Side-chain edits in a minibinder against an enterococcal sigma-70 factor

A binder for this site must cover a surface where aromatic and aliphatic side chains lie close to charged ones, so it has to exclude water from some groups while leaving others solvated or paired. The target is a sigma-70 family RNA polymerase sigma factor from an unclassified Enterococcus, and the binder is a helical protein of 80 residues. All structures and all effects on binding described here are computed, not measured.

Target sequence: MVLDESIIAALVAKDYNGLELLIDKYGLTILKTIHQILNRSEERSYQQEVENEVFYTIWKKSATYKPELAQFNTWILMITKNTAIDFKRKIIRNQKFQSVATLPEIRKESFPLEKEQFLDLLAILTFEDQLIFLKRYFYQEKIEDIAKDLALTNETVYNRLSRGRKKLKKELSNHE

Starting binder sequence: MRRFYLSVLALLFFQSFVRDAVAAGDDAVGLGLALIYFILQNVPPEDRPDVREFLAEQASRLTGVDQDEIERQYRRKFLR

Predicted starting complex, target first:
């Protein structure tokens, strides 16, 4: 079993072995996540490009990873989802310009709340607020510990959580 | 087996959201209803009534609002 710290150290050092270790440990998870987001037949041709972009982003930004803010698997998942969602939005926009009959995104049936599905819920929040919500609601961390980890006041964390919950309530309640 | 199974993590997630909204004096029932709707979109249609009933029970325990009222509000807001 390869420790995340070993993978991170190799990636930061720009050692090619770090990329091989990343693929060996997290490659299947990254691929599964991309395939779940880009799940339409017309999106399938972009899956390889998104995969490459994700690995390149992790390689490029590994030195900015801060273990006190998030576990490595969480950081990887956030990069993967954000990259895939950005591509999905580009694909939908192009189809909207060329076709008026764009179908809404259909989510795959699965267990209701794995980490990937939780992050889909949070997509309307900023990256920093997604991190706060993940720590609070997925990892069940205390607000004061989140505040310390992120160099924020308890009041700031409370306020961001409160505003984010209202945003999520409004977004989820506004269906058609 | 493709039968719906609500994981312990999904339950803790739901409870934590609603509990925080109650503690903050926010619209915890409204948030609970929205979360139930979100969860049900990932549940096979044949399992949705049972999952809805179970999550409404959890929301009732956390908010103190009667479960029948929570289910009535859900139908009004999300079903036609």
């Amino acid at each position: 079993m390869v420790l995340d710290e070993s993978i991170i150290a190799a990636l930061v050092a720009k050692d090619y072995n770090g990329l091989e270790l990343l693929i060996d440990k997290y490659g299947l998870t990254i691929l599964k996540t991309i395939h779940q987001i880009l799940n339409r037949s017309e999106e399938r041709s972009y899956q390889q490009e998104v995969e490459n972009e994700v690995f390149y982003t992790i390689w490029k930004k590994s030195a900015t990873y801060k273990p006190e803010l998030a576990q490595f698997n969480t950081w990887i998942l956030m990069i993967t989802k954000n990259t895939a969602i950005d591509f999905k939005r580009k694909i939908i926009r192009n189809q909207k310009f060329q076709s008026v009959a764009t179908l809404p995104e259909i989510r795959k049936e699965s267990f209701p709340l794995e980490k990937e599905q939780f992050l889909d819920l949070l997509a309307i929040l900023t990256f920093e607020d997604q991190l706060i919500f993940l720590k609070r609601y997925f990892y069940q961390e205390k607000i004061e510990d989140i505040a310390k980890d992120l160099a924020l006041t308890n009041e700031t964390v409370y306020n961001r959580l409160s505003r984010g919950r209202k945003k999520l309530k409004k977004e989820l309640s506004n269906h058609e | 087996m493709r039968r719906f199974y609500l994981s312990v993590l999904a339950l803790l997630f739901f409870q934590s959201f609603v509990r925080d909204a109650v503690a903050a004096g926010d619209d915890a029932v409204g948030l609970g209803l929205a979360l139930i709707y979100f969860i049900l979109q990932n549940v096979p249609p044949e399992d949705r009534p049972d999952v809805r009933e179970f999550l409404a029970e959890q929301a009732s325990r956390l908010t103190g609002v009667d479960q029948d009222e929570i289910e009535r509000q859900y139908r009004r807001k999300f079903l036609r």

In the starting model, the binder's first two helices lay nonpolar side chains against the target's Leu113, Phe118, Leu121 and Leu172, while binder aspartates meet the target's Arg136, Arg165 and Lys169. Each step makes one edit to the template, the best design so far, and is compared with it. Edited residues always belong to the binder.

Step 1 puts tyrosine in place of Asp26, and the result is probably a much worse binder. In the template this loop aspartate accepts a hydrogen bond from the target's Ser162 and forms a salt bridge with Arg165. The variant has no reliable pose, so its contacts cannot be described. Tyrosine is bulky and uncharged, and the loss of the ion pair is a likely cause. The edit is not kept.

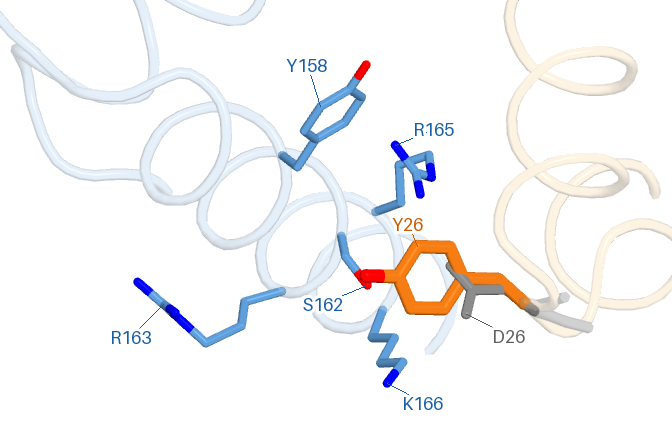
Tyrosine in place of Asp26, laid onto the template's pose near target Ser162, Arg165 and Lys166, with the old side chain gray, the new one orange and target residues blue. These views use one predicted model apiece and draw its polar contacts as dashes; the description keeps to bonds found in a majority of the models.

With glycine in place of Asp26 in step 2, the predicted interaction is undermined, though less severely. Again the complex cannot be modelled with confidence. Glycine adds no bulk, so crowding alone cannot account for both results. Both replacements remove the carboxylate that serves the target's Ser162 and Arg165, which suggests that this group matters. Asp26 stays.

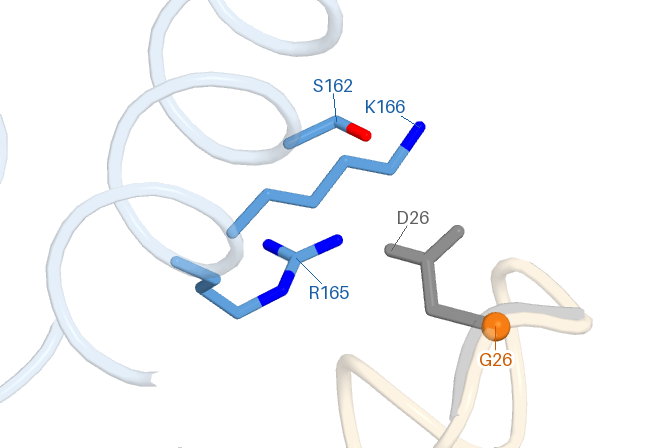
Glycine in place of Asp26, laid onto the template's pose beside target Ser162, Arg165 and Lys166.

Step 3 concerns aspartate in place of Phe38, which is expected to hurt binding. From the second helix, the phenylalanine rests against the target's Leu113, Leu121 and Leu172. No dependable pose emerges for the variant. A short, charged side chain would leave this leucine patch uncovered and be costly to strip of water, which plausibly explains the decline. The template is unchanged.

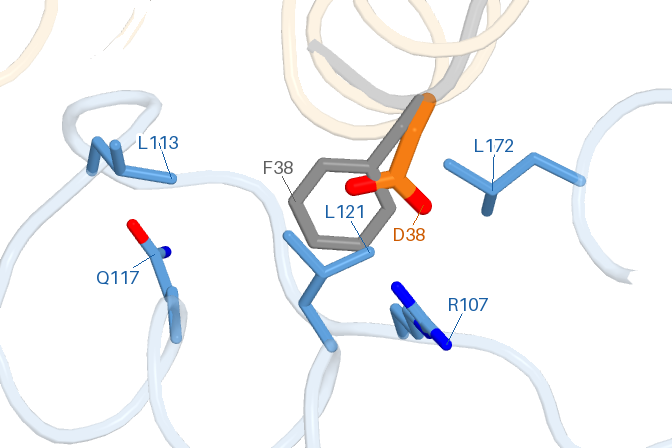
Aspartate in place of Phe38, laid onto the template's pose among target Leu113, Leu121 and Leu172.

For step 4, aspartate in place of Gly30, the direction of predicted binding is downward. The glycine, in the second helix, only grazes the target's Lys169. The aspartate lies against that lysine without forming a salt bridge, and the binder's Asp27 loses its own bridge to it. Binder Asp26 also loses its hydrogen bond to target Ser162, and binder Phe13 leaves target Leu121. New hydrogen bonds from binder Asn42 to the target's Gln117 and Pro112 backbone apparently do not compensate. An added acid can thus disturb existing ion pairs, and this one is discarded.

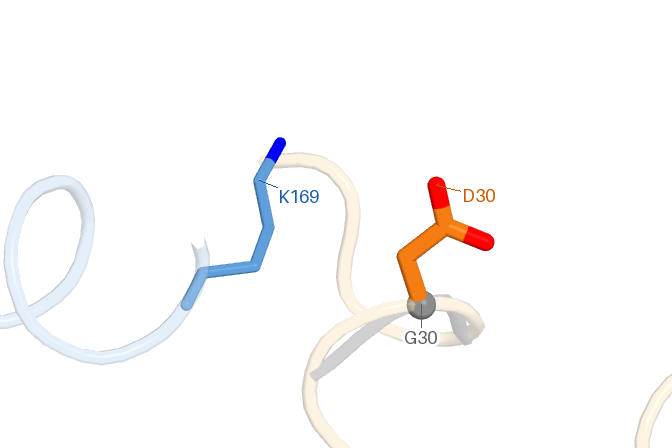
Aspartate in place of Gly30 next to target Lys169, with the old binder laid onto the new pose.

Step 5, valine in place of Leu6, is probably a neutral change. The leucine sits in the N-terminal loop with no persistent target contact, and the valine just brushes the target's Asn52. The pose shifts, adding hydrogen bonds from the binder's Ala24 backbone to target Tyr158 and from binder Asn42 to target Gln117. These bring no evident advantage, and Leu6 is retained.

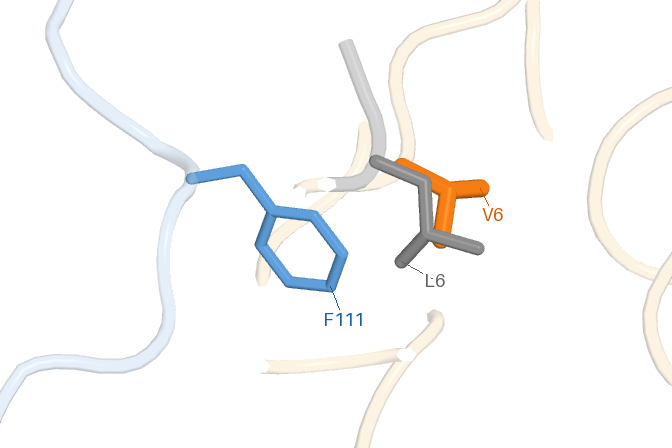
Valine in place of Leu6 near target Phe111, with the old binder laid onto the new pose.

With histidine in place of Leu12 in step 6, the computed interaction is essentially undisturbed. Leucine at this first-helix position makes only glancing contact with the target's Gln140, whereas histidine settles against it in a shifted pose. The position seems to accept either a polar or a nonpolar side chain, as might be expected beside a glutamine. The edit is not carried forward.

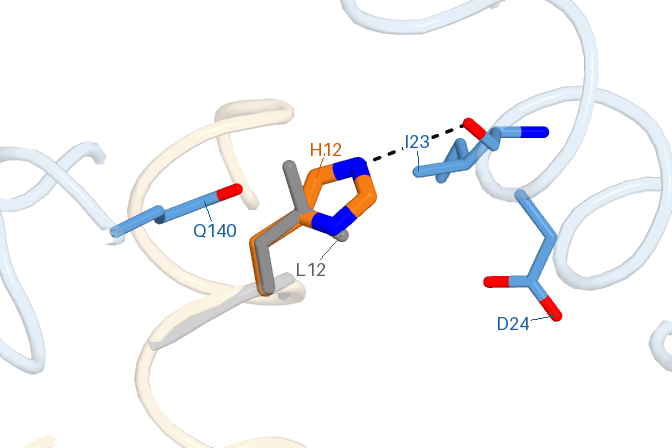
Histidine in place of Leu12 with target Ile23, Asp24 and Gln140, the old binder laid onto the new pose.

Step 7 considers isoleucine in place of Ala10, which leaves predicted binding about the same. The alanine, in the first helix, touches the target's Leu113, and isoleucine reaches Phe111 as well. The binder moves, and its Asn42 again bonds to target Gln117. There is evidently room for a larger nonpolar group, but the added contact earns no clear gain, so alanine remains.

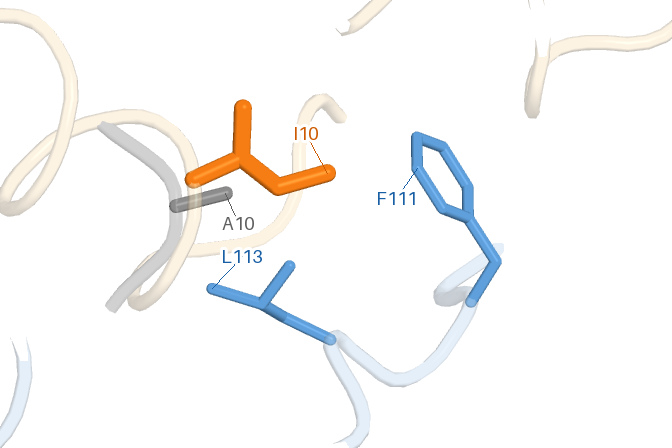
Isoleucine in place of Ala10 beside target Phe111 and Leu113, with the old binder laid onto the new pose.

In step 8, arginine in place of Pro44 moves predicted binding upward. The proline, in the loop after the second helix, lies against the target's Glu109. The arginine instead comes near the target's Arg107, a like charge that would ordinarily repel it. The pose shifts and binder Asn42 bonds to target Gln117, but that bond also appears in variants that fare no better. The contacts therefore do not explain the gain, although removing proline may let the loop adjust. This variant becomes the template.

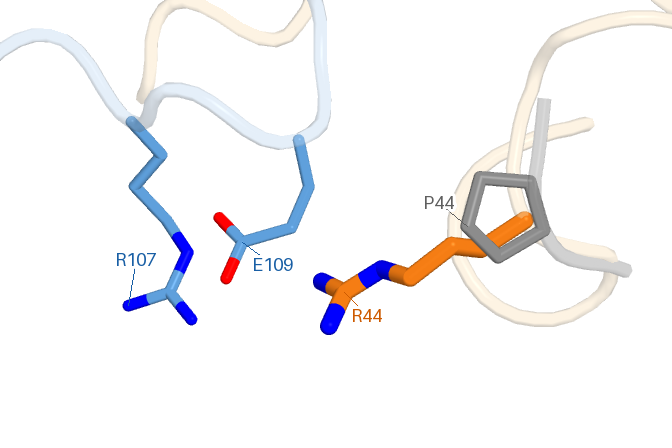
Arginine in place of Pro44 near target Arg107 and Glu109, with the old binder laid onto the new pose.

Step 9 has asparagine in place of Asp20, probably a far worse binder. This first-helix aspartate forms a salt bridge with the target's Arg136, hydrogen-bonds to Tyr137, and lies against Tyr137 and Arg165. The variant yields no trustworthy pose. Because asparagine nearly preserves the size and shape of aspartate, the result points to the negative charge as the important property. Asp20 is kept.

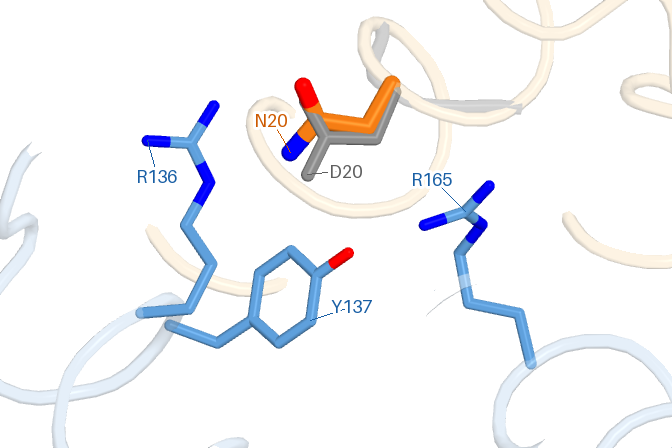
Asparagine in place of Asp20, laid onto the template's pose with target Arg136, Tyr137 and Arg165.

Owing to isoleucine in place of Ser16 in step 10, the modelled interaction is severely undermined. The serine, one helical turn before Asp20, sits against the target's Tyr137 and hydrogen-bonds to Gln140. No convincing placement is found for the variant. Isoleucine removes the hydroxyl and branches immediately beside the backbone, and this step alone cannot separate the two effects. The edit is dropped.

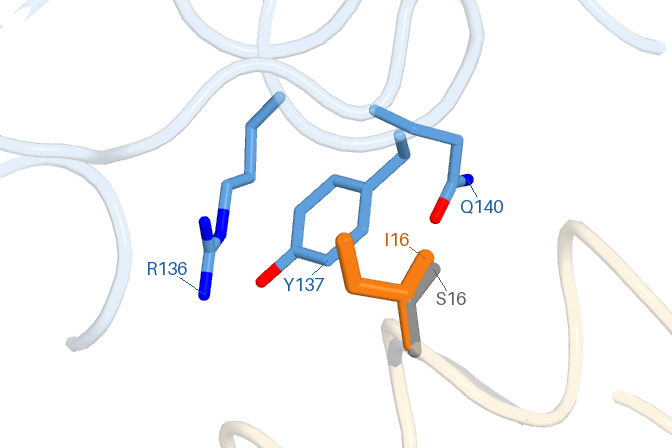
Isoleucine in place of Ser16, laid onto the template's pose by target Arg136, Tyr137 and Gln140.

Step 11 turns to tryptophan in place of Arg3, which is not expected to change binding appreciably. The arginine, in the N-terminal loop, has no lasting partner on the target. In a shifted pose, tryptophan leans on the target's Tyr56, and binder Leu12 closes onto target Gln140. An aromatic contact at a chain end may be too mobile to contribute much. The template stays as it is.

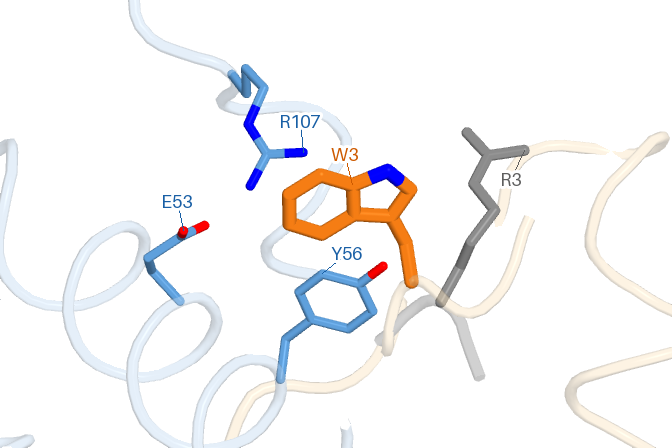
Tryptophan in place of Arg3 with target Glu53, Tyr56 and Arg107, the old binder laid onto the new pose.

For step 12, leucine in place of Ser16, predicted binding shows no clear direction. The hydrogen bond to the target's Gln140 disappears, and the binder repositions with leucine against target Arg136, Tyr137 and Gln140. The hydroxyl is therefore dispensable, perhaps because packing can make up for it. Leucine and isoleucine are isomers, so the trouble with isoleucine more likely lies in its early branching than in its size. Serine is retained.

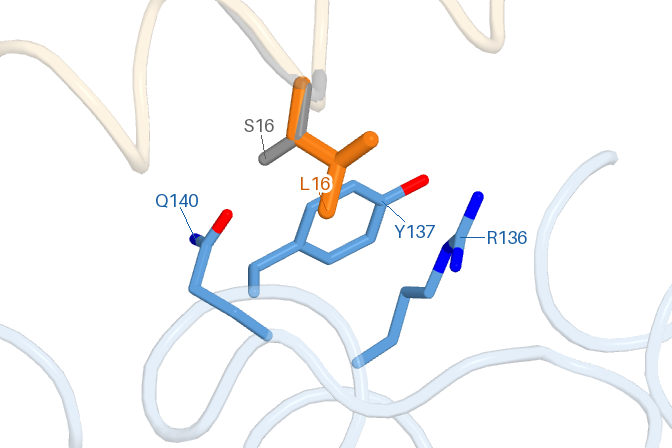
Leucine in place of Ser16 against target Arg136, Tyr137 and Gln140, with the old binder laid onto the new pose.

Step 13, valine in place of Ala21, probably gives a much poorer binder. The alanine, in the first helix, is in only light contact with the target's Arg165, and the variant's pose is too uncertain to interpret. Losing so slight a contact would hardly explain the result. Valine may crowd the arginine or the binder's own core, and it is less favorable in a helix. The edit is set aside.

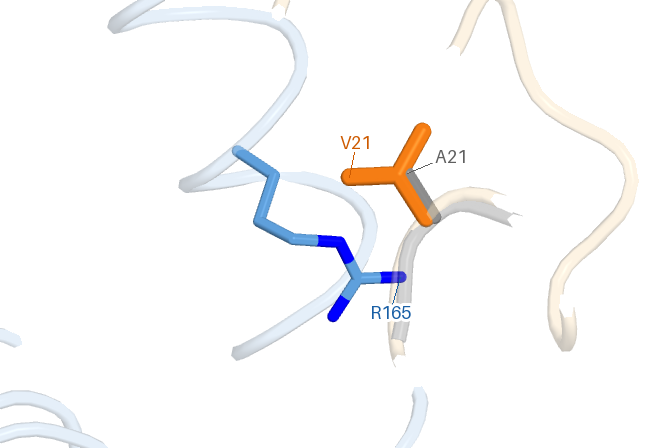
Valine in place of Ala21, laid onto the template's pose next to target Arg165.

With methionine in place of Ser16 in step 14, the predicted interaction is weakened. Like leucine, methionine gives up the hydrogen bond and lies against the target's Arg136, Tyr137 and Gln140. The pose shifts, and binder Phe13 gains contact with target Tyr137. These contacts do not reveal why methionine fares worse than leucine, though its more flexible chain may cost more to immobilize. Ser16 stays in the template.

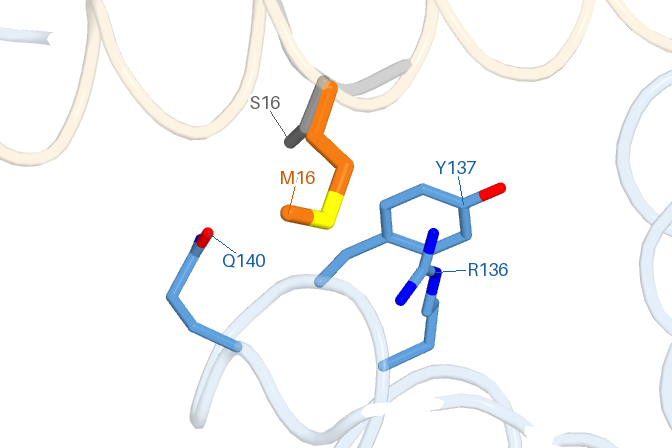
Methionine in place of Ser16 against target Arg136, Tyr137 and Gln140, with the old binder laid onto the new pose.

Step 15 examines glutamate in place of Leu31, which is predicted to help binding greatly. The leucine, in the second helix, lies against the target's Arg165 and Lys169. Glutamate preserves both contacts and adds a salt bridge to Arg165. It probably suits this spot because its methylene groups can cover the stems of the basic side chains while its carboxylate pairs with a charged tip.

The pose also shifts, so the bridge may not deserve all the credit. Binder Val8 gains contact with target Ile23 and a backbone hydrogen bond to target Asn52, and binder Phe13 reaches target Tyr137. Meanwhile binder Phe17 leaves target Phe133 and Leu168, and binder Asp20 no longer rests on target Arg165. Glu31 joins Arg44 in the template.

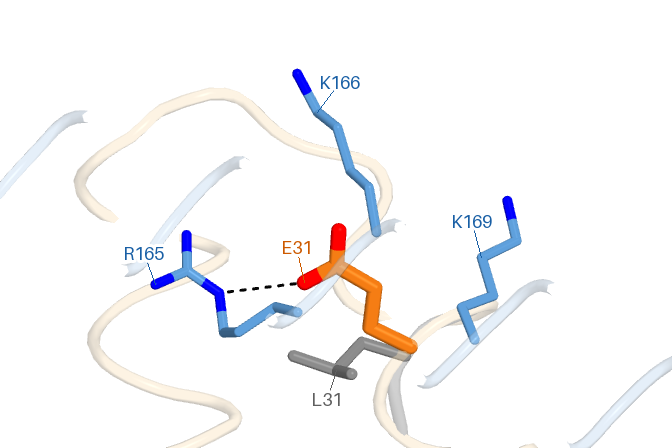
Glutamate in place of Leu31 with target Arg165, Lys166 and Lys169, the old binder laid onto the new pose.

In step 16, glutamate in place of Ala23 sends predicted binding neither up nor down. The backbone of this first-helix alanine hydrogen-bonds to the target's Tyr158, whereas the glutamate finds no stable partner. As the pose moves, binder Val8 loses its contacts with target Ile23 and Asn52, and binder Ala10 leaves target Leu113. These contacts appear to count for little, and an unpaired acid offers no evident benefit. The edit is not adopted.

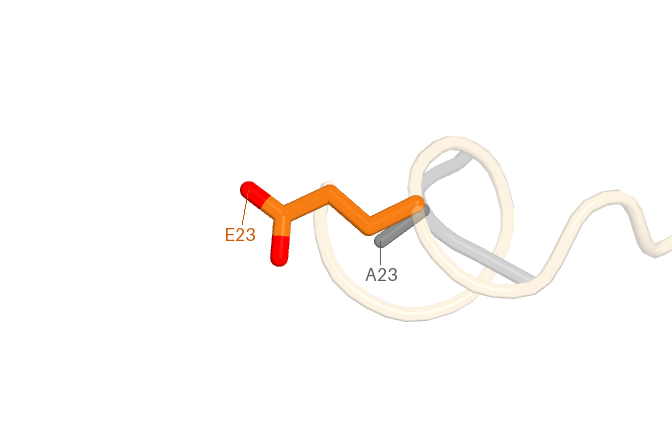
Glutamate in place of Ala23, with no target residue close enough to be drawn.

Step 17 places asparagine at the position of Leu9, and the result is probably a better binder. The leucine, early in the first helix, rests on the target's Phe138, while asparagine only skims Phe138 and Leu113. Binder Arg44 gains contact with target Glu109, and contacts are lost between binder Ala21 and target Arg165 and between binder Ile39 and target Leu113. This exchange does not readily explain the gain, though a smaller polar residue might let the start of the helix sit more easily. The edit is kept.

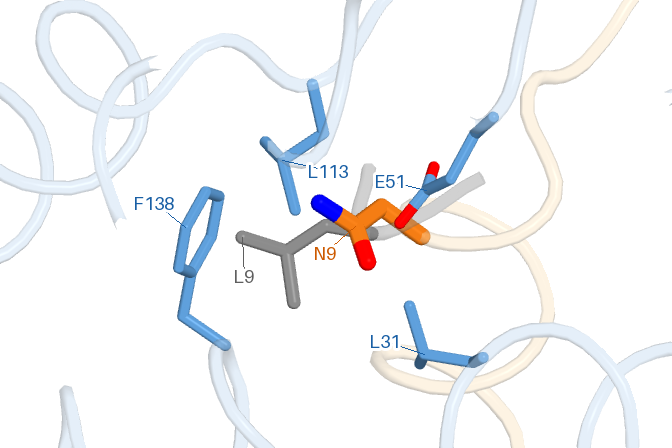
Asparagine in place of the binder's Leu9, with the target's Leu31, Glu51, Leu113 and Phe138.

The best design overall carries Asn9, Glu31 and Arg44. It is predicted to bind far better than the starting design, and its interface is modelled with confidence.

Final binder sequence: MRRFYLSVNALLFFQSFVRDAVAAGDDAVGEGLALIYFILQNVRPEDRPDVREFLAEQASRLTGVDQDEIERQYRRKFLR

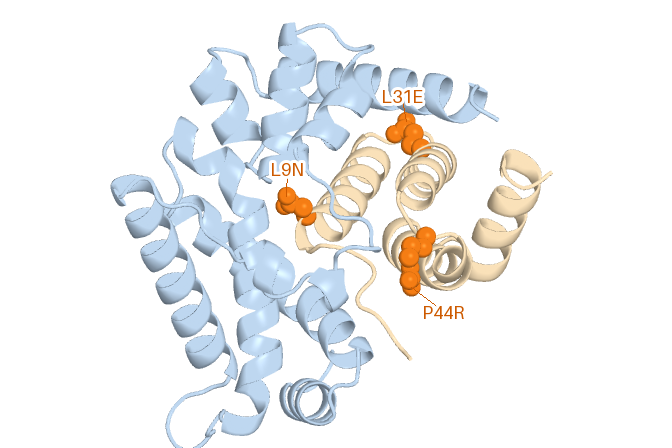
The whole final complex, with the target pale blue, the binder pale orange and the side chains that differ from the start as orange spheres.

The predictions favor a binder that presents well-placed carboxylates to the target's basic residues. In the final model, binder Asp20 pairs with target Arg136, Asp26 with Arg165 and Lys166, Asp27 with Lys169, and Glu31 with Arg165. Beside these, they favor large nonpolar side chains, with binder Phe38 on target Leu121 and Leu172. Binder Phe13 and Phe17 cover further surface, including target Tyr137, and the backbone of binder Tyr5 and Ser7 hydrogen-bonds to that of target Phe111, although none of these binder residues is tested by an edit.

The models prefer to keep position 21 small, and serine or leucine at 16. They also favor asparagine at 9 and arginine at 44, for reasons that remain unclear, and are indifferent to the replacements tried at 3, 6, 10, 12 and 23. What they disfavor is removing the charge at 20 or 26, placing an acid at 38 against the leucine patch or at 30 beside an existing ion pair, putting methionine at 16, and introducing a β-branched side chain at 16 or 21.